Fitting a minibinder to the BclA C-terminal domain

An arginine on a loop of the target, a BclA C-terminal domain-containing protein, is the landmark of this binding site. Nearby lie a second arginine, several small polar residues and a loop carrying neighbouring cysteines. The binder is a helical miniprotein of 67 residues. All structures and binding outcomes here come from computation, and none has been measured.

Target sequence: MIELLNPTPQTVAPGQGVVYSEEISSKCSAERHRAGSAQLTLVKPGRYLVGFSGNVAIPAGGVVGEVSLAIALDGEPITGSVMRATPAAVSEYFNVATQHYIDVPCGCCQTVTVQNTGVAAVQVDNPNLTAVRVCG

Starting binder: SPTVESVVAEAEAVIIEDADWTAAEHIKLLEDDLQDLRNMGFSAAQLAELRERFRALLRKHAPDYHD

This is the structural model for those sequences.
Amino acid sequence: MIELLNPTPQTVAPGQGVVYSEEISSKCSAERHRAGSAQLTLVKPGRYLVGFSGNVAIPAGGVVGEVSLAIALDGEPITGSVMRATPAAVSEYFNVATQHYIDVPCGCCQTVTVQNTGVAAVQVDNPNLTAVRVCG
Amino acid sequence: SPTVESVVAEAEAVIIEDADWTAAEHIKLLEDDLQDLRNMGFSAAQLAELRERFRALLRKHAPDYHD
């Protein structure tokens, strides 16, 4: 299992992934991440429960409107994982969360990101991405 | 921040730990790693060096690897 964290607020451009600076992981090596990366790699075959939560806002100087994130596999957003909020002002935070099952086939690997699926930059605070291998 | 040397050391440790993997499985993970490093801002020169260093690791540790 793995848990990815970032205690530092970040601005995520459209089409880019949320970045994580810290990792809590088991010694099983089924999941891999490098600090400063947006990418979580699911290495071993099996089914994973992937969960995300984080606080989202329109950055200062941005245009008020909908913010949107999704779990993406190899850069392709999963429609069923889309997370939306419409803050009333810049720098106003809303919590978003989702979870999704991901299957990793034999022969490695699956790349997981949490992508800005909106048209404008989003401020992300306290993102938390988890992955647990539930069966092999 | 990761460096060329720290990336090579991590990759070698993973290849040794997963000694029962095929070369194709190792290559897939190493290619994923190169994409990750490109997105983190590694230069083309750094990525080219890493590709050569990864090939050397595969020659050393993966008996089914062929260039």

At the start, the binder surrounds that loop arginine, Arg34, with salt bridges from Glu10, Asp33 and Asp36 and nonpolar contacts from Pro2, Leu37 and Met40. Its Trp21 and Leu29 rest against target Val43 and Cys108. Each round is compared with the baseline, the best design so far.

What happens on changing binder aspartate 36 to histidine, in the second helix?

Result: Predicted binding is weaker. Asp36 forms a salt bridge with target Arg34, hydrogen-bonds to Ser37 and lies against Gln39. The histidine variant cannot be placed reliably on the target, so its contacts are unknown. The baseline stays.

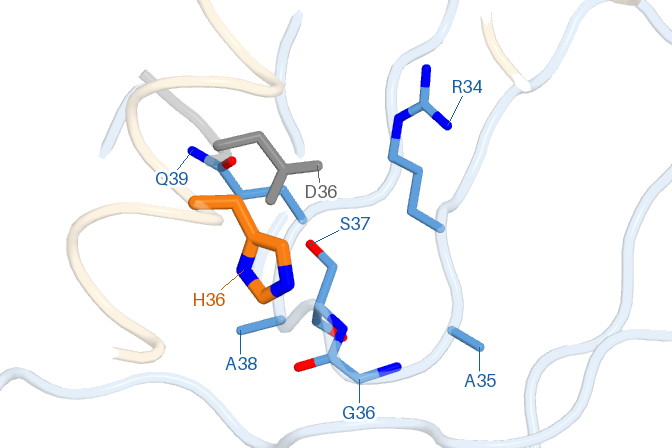
Aspartate 36 to histidine, with the old side chain in gray, the new one in orange and target residues, including Arg34, Ser37 and Gln39, in blue. Each close-up shows one of several predicted models, with close polar atoms joined by dashes; the text counts only contacts that most of the models share.

What about aspartate 36 to glutamate?

Result: This is also predicted to be harmful, and Asp36 stays. Again no dependable bound structure emerges. Glutamate keeps the negative charge but adds a carbon, which suggests that reaching target Arg34 and Ser37 together depends on length as well as charge.

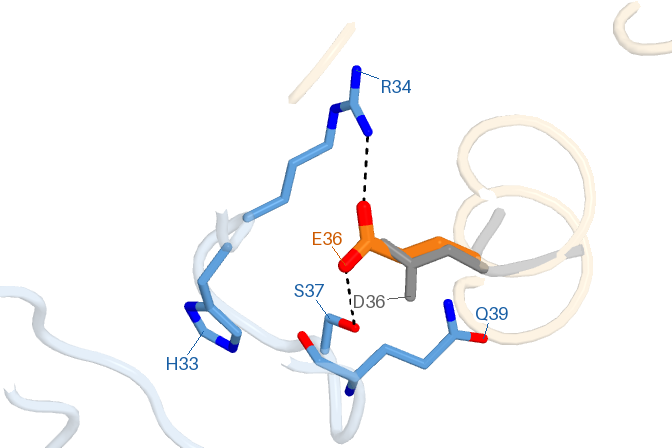
Aspartate 36 to glutamate, beside target Arg34, Ser37 and Gln39.

How does the binder respond to changing aspartate 32 to leucine, a helical turn away?

Result: The modelled interaction gets much stronger, and this becomes the baseline. Asp32 only grazes target Gln39 and Thr111, whereas Leu32 settles against Thr111 and makes a backbone hydrogen bond to Gln39. Binder Glu25 also gains contact with target Cys108, and binder Lys28 hydrogen-bonds to that cysteine's backbone. Leucine probably fills a space where a charge has no good partner.

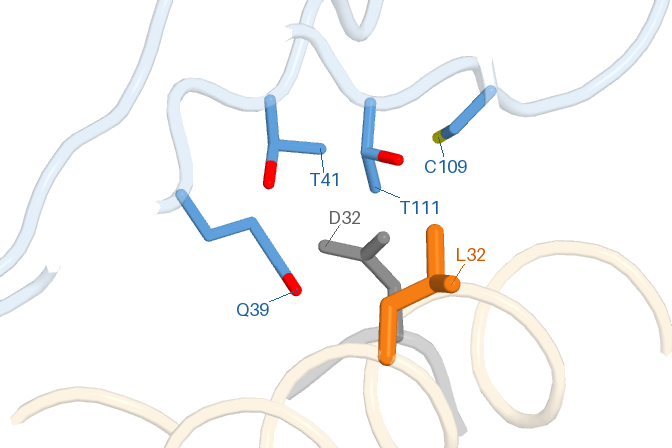
Aspartate 32 to leucine, near target Gln39, Thr41, Cys109 and Thr111.

What follows from changing glutamate 25 to leucine, earlier in the same helix?

Result: Predicted binding is weaker, so Glu25 stays. Leucine still touches target Gly107 but loses Cys108, and binder Trp21 and Lys28 lose their packing and hydrogen bond, respectively, with that cysteine. Glutamate may help seat this end of the binder against the loop.

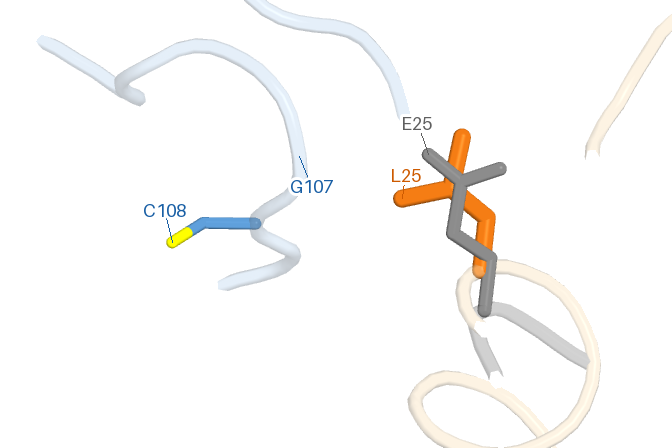
Glutamate 25 to leucine, beside target Gly107 and Cys108.

Does it matter if the second helix changes from leucine 29 to isoleucine?

Result: The substitution is predicted to be harmful and is dropped. Isoleucine keeps leucine's contacts with target Val43 and Cys109 and even adds Thr41, so the contacts do not explain the decline.

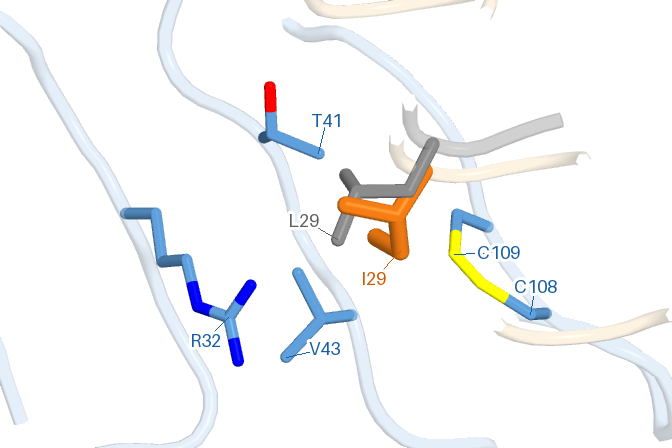
Leucine 29 to isoleucine, among target Thr41, Val43 and Cys109.

What if two substitutions come together, glutamate 25 to isoleucine and lysine 28 to valine?

Result: The modelled interaction gets much weaker, and neither is kept. In the baseline, Glu25 lies against target Gly107 and Cys108, while Lys28 hydrogen-bonds to the backbone of Cys108 and Cys109. The variant has no trustworthy placement. Valine's side chain cannot donate hydrogen bonds, and both replacements branch close to the backbone, which helices tend to disfavor, but neither can be blamed alone.

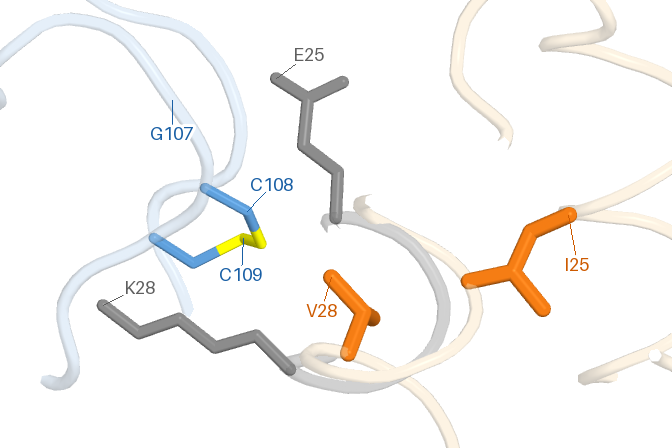
Glutamate 25 to isoleucine and lysine 28 to valine, laid onto the earlier design's pose beside target Gly107, Cys108 and Cys109.

How does changing binder leucine 29 to tyrosine turn out?

Result: Predicted binding is stronger, and Tyr29 joins the baseline. Tyrosine retains target Val43 and Cys109 and extends to Arg32, Thr41 and Cys108. Since isoleucine also reaches Thr41 without benefit, the advantage probably comes from the ring's broader coverage of the strands and loop.

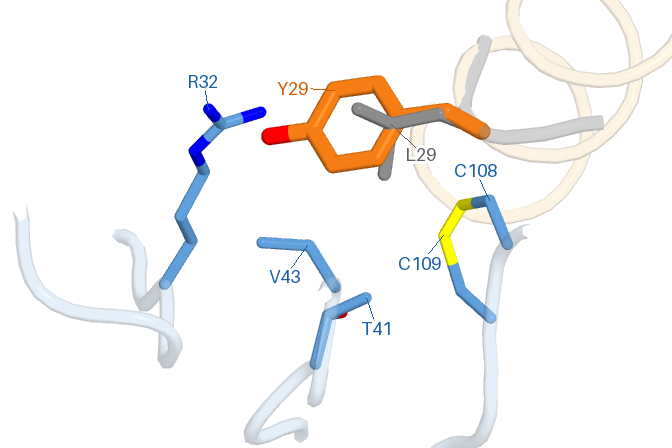
Leucine 29 to tyrosine, among target Arg32, Thr41, Val43, Cys108 and Cys109.

What comes of pairing tryptophan 21 to isoleucine with aspartate 36 to threonine?

Result: The pair is predicted to be very harmful, and the baseline holds. Trp21, in a binder loop, normally covers target Val43 and Cys108, while Asp36 pairs with target Arg34. The variant's position is too uncertain to read contacts from. Losing the aspartate is a plausible cause given the earlier rounds, though the smaller side chain at 21 may contribute.

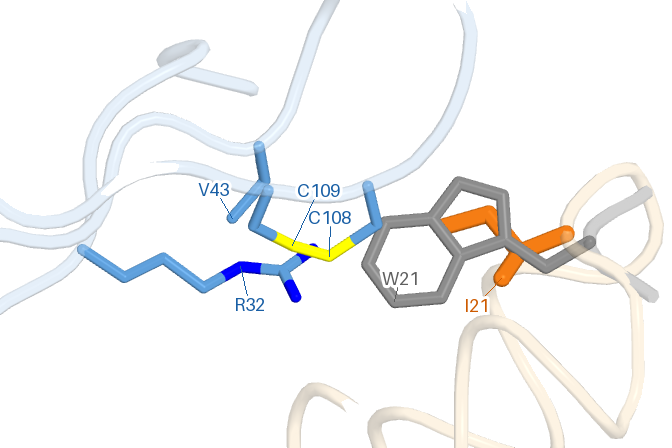
Tryptophan 21 to isoleucine, laid onto the earlier design's pose near target Val43 and Cys108.

With Leu32 and Tyr29 now in the binder, what does aspartate 36 to histidine do?

Result: Predicted binding is much weaker, and Asp36 stays. Once more the variant lacks a reliable bound arrangement. The gains elsewhere apparently cannot replace aspartate's links to target Arg34, Ser37 and Gln39.

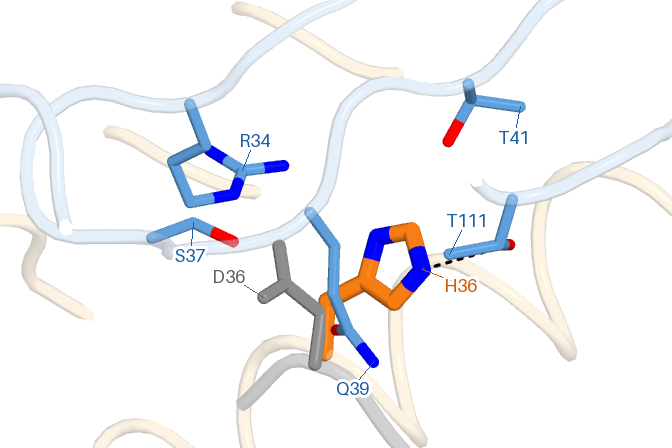
Aspartate 36 to histidine, near target Arg34, Ser37, Gln39 and Thr41.

What is the effect of aspartate 18 to glutamate, in the loop after the binder's first helix?

Result: The substitution is predicted to be harmless but brings no clear gain, and it is not kept. Either acid forms a salt bridge with target Arg32. Binder Glu17 also picks up a bridge to that arginine, with no evident benefit. Length seems to matter less here than at position 36.

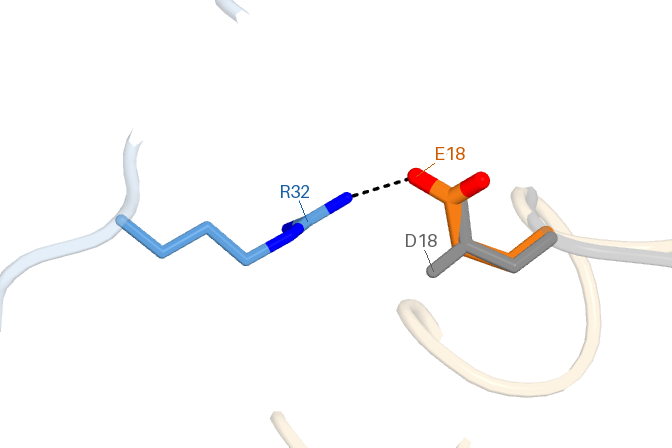
Aspartate 18 to glutamate, beside target Arg32.

Back in the second helix, how does leucine 37 to glutamine fare?

Result: The modelled interaction gets much weaker, so Leu37 remains. Leucine presses against target Arg34, while glutamine hardly reaches it, and binder Pro2 and Met40 lose their contacts with it too. A new salt bridge from binder Glu17 to target Arg32 does not compensate. Arginine has a hydrocarbon stem beneath its charged tip, and leucine probably anchors the nonpolar cradle around it.

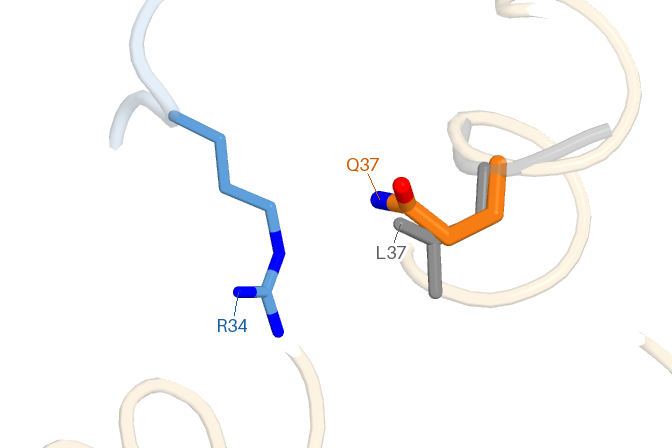
Leucine 37 to glutamine, beside target Arg34.

What happens when glutamate 17 to glutamine, in the first helix, accompanies aspartate 18 to glutamate?

Result: Predicted binding is about the same, and the baseline is unchanged. Gln17 hydrogen-bonds to target Arg32, which Glu17 only brushes, and Glu18 bridges to target Lys44 as well as Arg32. These extra polar contacts may do little more than replace interactions with water.

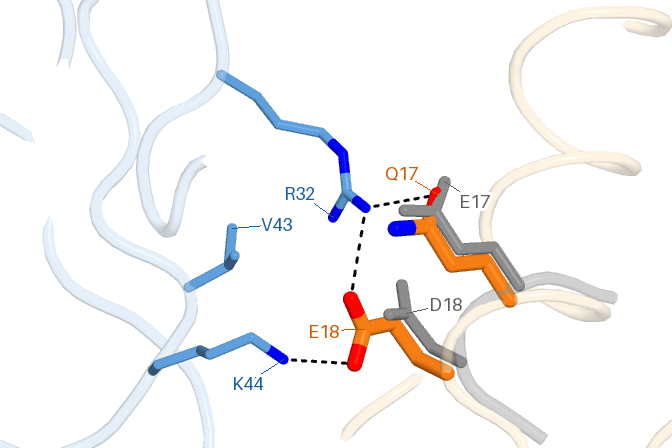
Glutamate 17 to glutamine and aspartate 18 to glutamate, near target Arg32, Val43 and Lys44.

What about tryptophan 21 to methionine in the binder's loop, together with aspartate 33 to glutamine in its second helix?

Result: The pair is predicted to be helpful, and both enter the baseline. Met21 keeps tryptophan's contacts with target Val43 and Cys108. Gln33 trades a salt bridge with target Arg34 for hydrogen bonds to Arg34 and Thr41.

Elsewhere, binder Glu17 gains a salt bridge with target Arg32, and binder Glu25 a hydrogen bond to the backbone of target Gly107. Binder Lys28 loses its bond to target Cys109, and binder Tyr29 its contact with target Cys108. Glutamine's reach or methionine's flexibility could improve the fit, but their effects cannot be separated.

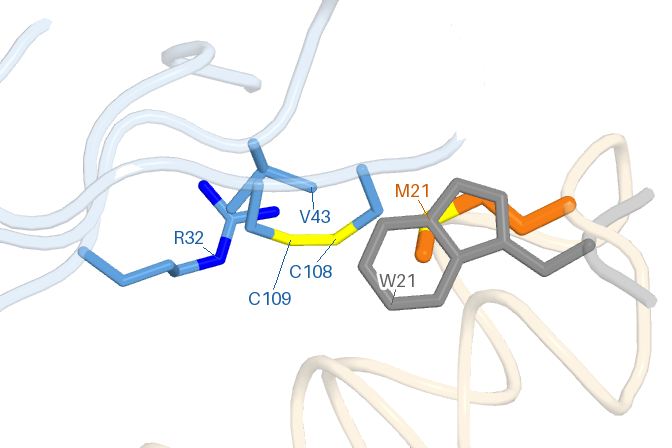
Tryptophan 21 to methionine, near target Arg32, Val43, Cys108 and Cys109.

How does the design respond to glutamate 10 to lysine, in the first helix?

Result: Predicted binding is weaker, and Glu10 is retained. The salt bridge with target Arg34 gives way to a hydrogen bond to the backbone of target His33, and binder Met21 slips off target Val43. Replacing the arginine's acidic partner with another positive charge is the likely cost.

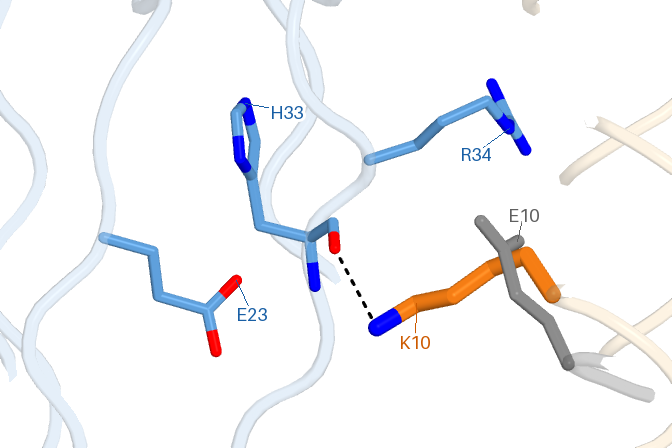
Glutamate 10 to lysine, near target Glu23, His33 and Arg34.

What does arginine 53 to lysine do in the binder's third helix?

Result: The modelled interaction is essentially unchanged, and Arg53 stays. Neither side chain makes lasting contact with the target, and both are positive, which probably explains the indifference.

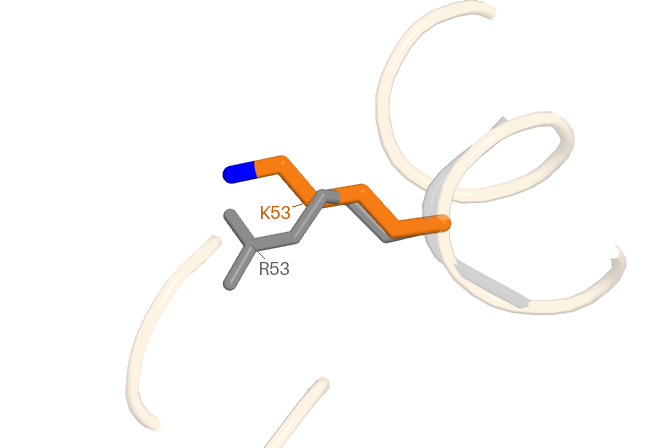
Arginine 53 to lysine, with no target residue close enough to be drawn.

What happens on changing valine 14 to tyrosine, in the first helix?

Result: Predicted binding is stronger, and Tyr14 is carried forward. Valine scarcely meets target Arg32 in the baseline, whereas tyrosine lies against it. Aromatic rings make good partners for arginine, and that contact appears to outweigh binder Met21 losing touch with target Val43.

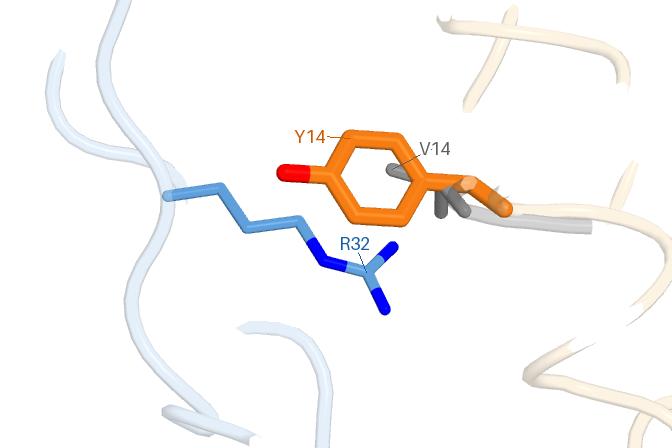
Valine 14 to tyrosine, beside target Arg32.

This last variant is the best overall, with predicted binding much stronger than at the start and a confidently modelled interface. It differs from the starting binder at Tyr14, Met21, Tyr29, Leu32 and Gln33.

Final binder: SPTVESVVAEAEAYIIEDADMTAAEHIKYLELQLQDLRNMGFSAAQLAELRERFRALLRKHAPDYHD

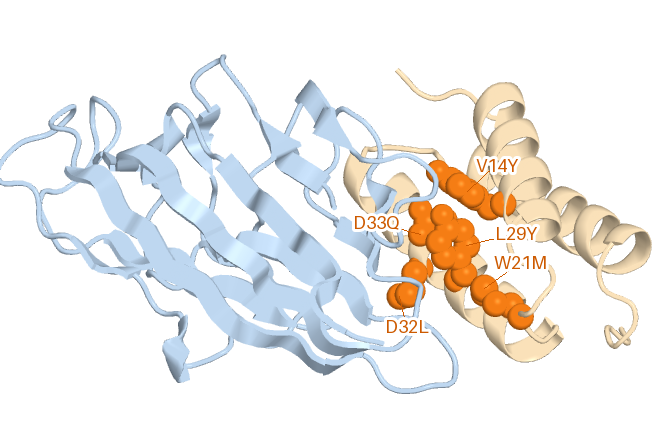
The whole final complex, with the target in pale blue, the binder in pale orange and the side chains that differ from the start as orange spheres.

The predictions favor a binder that meets target Arg34 with both charge and nonpolar packing: an acid at position 10, the short aspartate at 36 and leucine at 37, accompanied by Pro2 and Met40. Near target Arg32 they favor tyrosines at 14 and 29, the latter also spanning Thr41, Val43 and Cys109, while either acid serves at 18. Leucine at 32 suits the surface around target Thr111. Along the target's Gly107 to Cys109 loop, the preference is for the binder's long, polar Glu25 and Lys28, which can reach backbone groups. Met21 and Gln33 are favored as a pair.

The same predictions argue against histidine or a longer acid at 36, glutamine at 37, a positive charge at 10, isoleucine at 29 and branched nonpolar replacements at 25, alone or together with 28. They give little reward for extra polar contacts from positions 17 and 18, and more for larger nonpolar or aromatic side chains at 32 and 14, where the original residues only skim the target.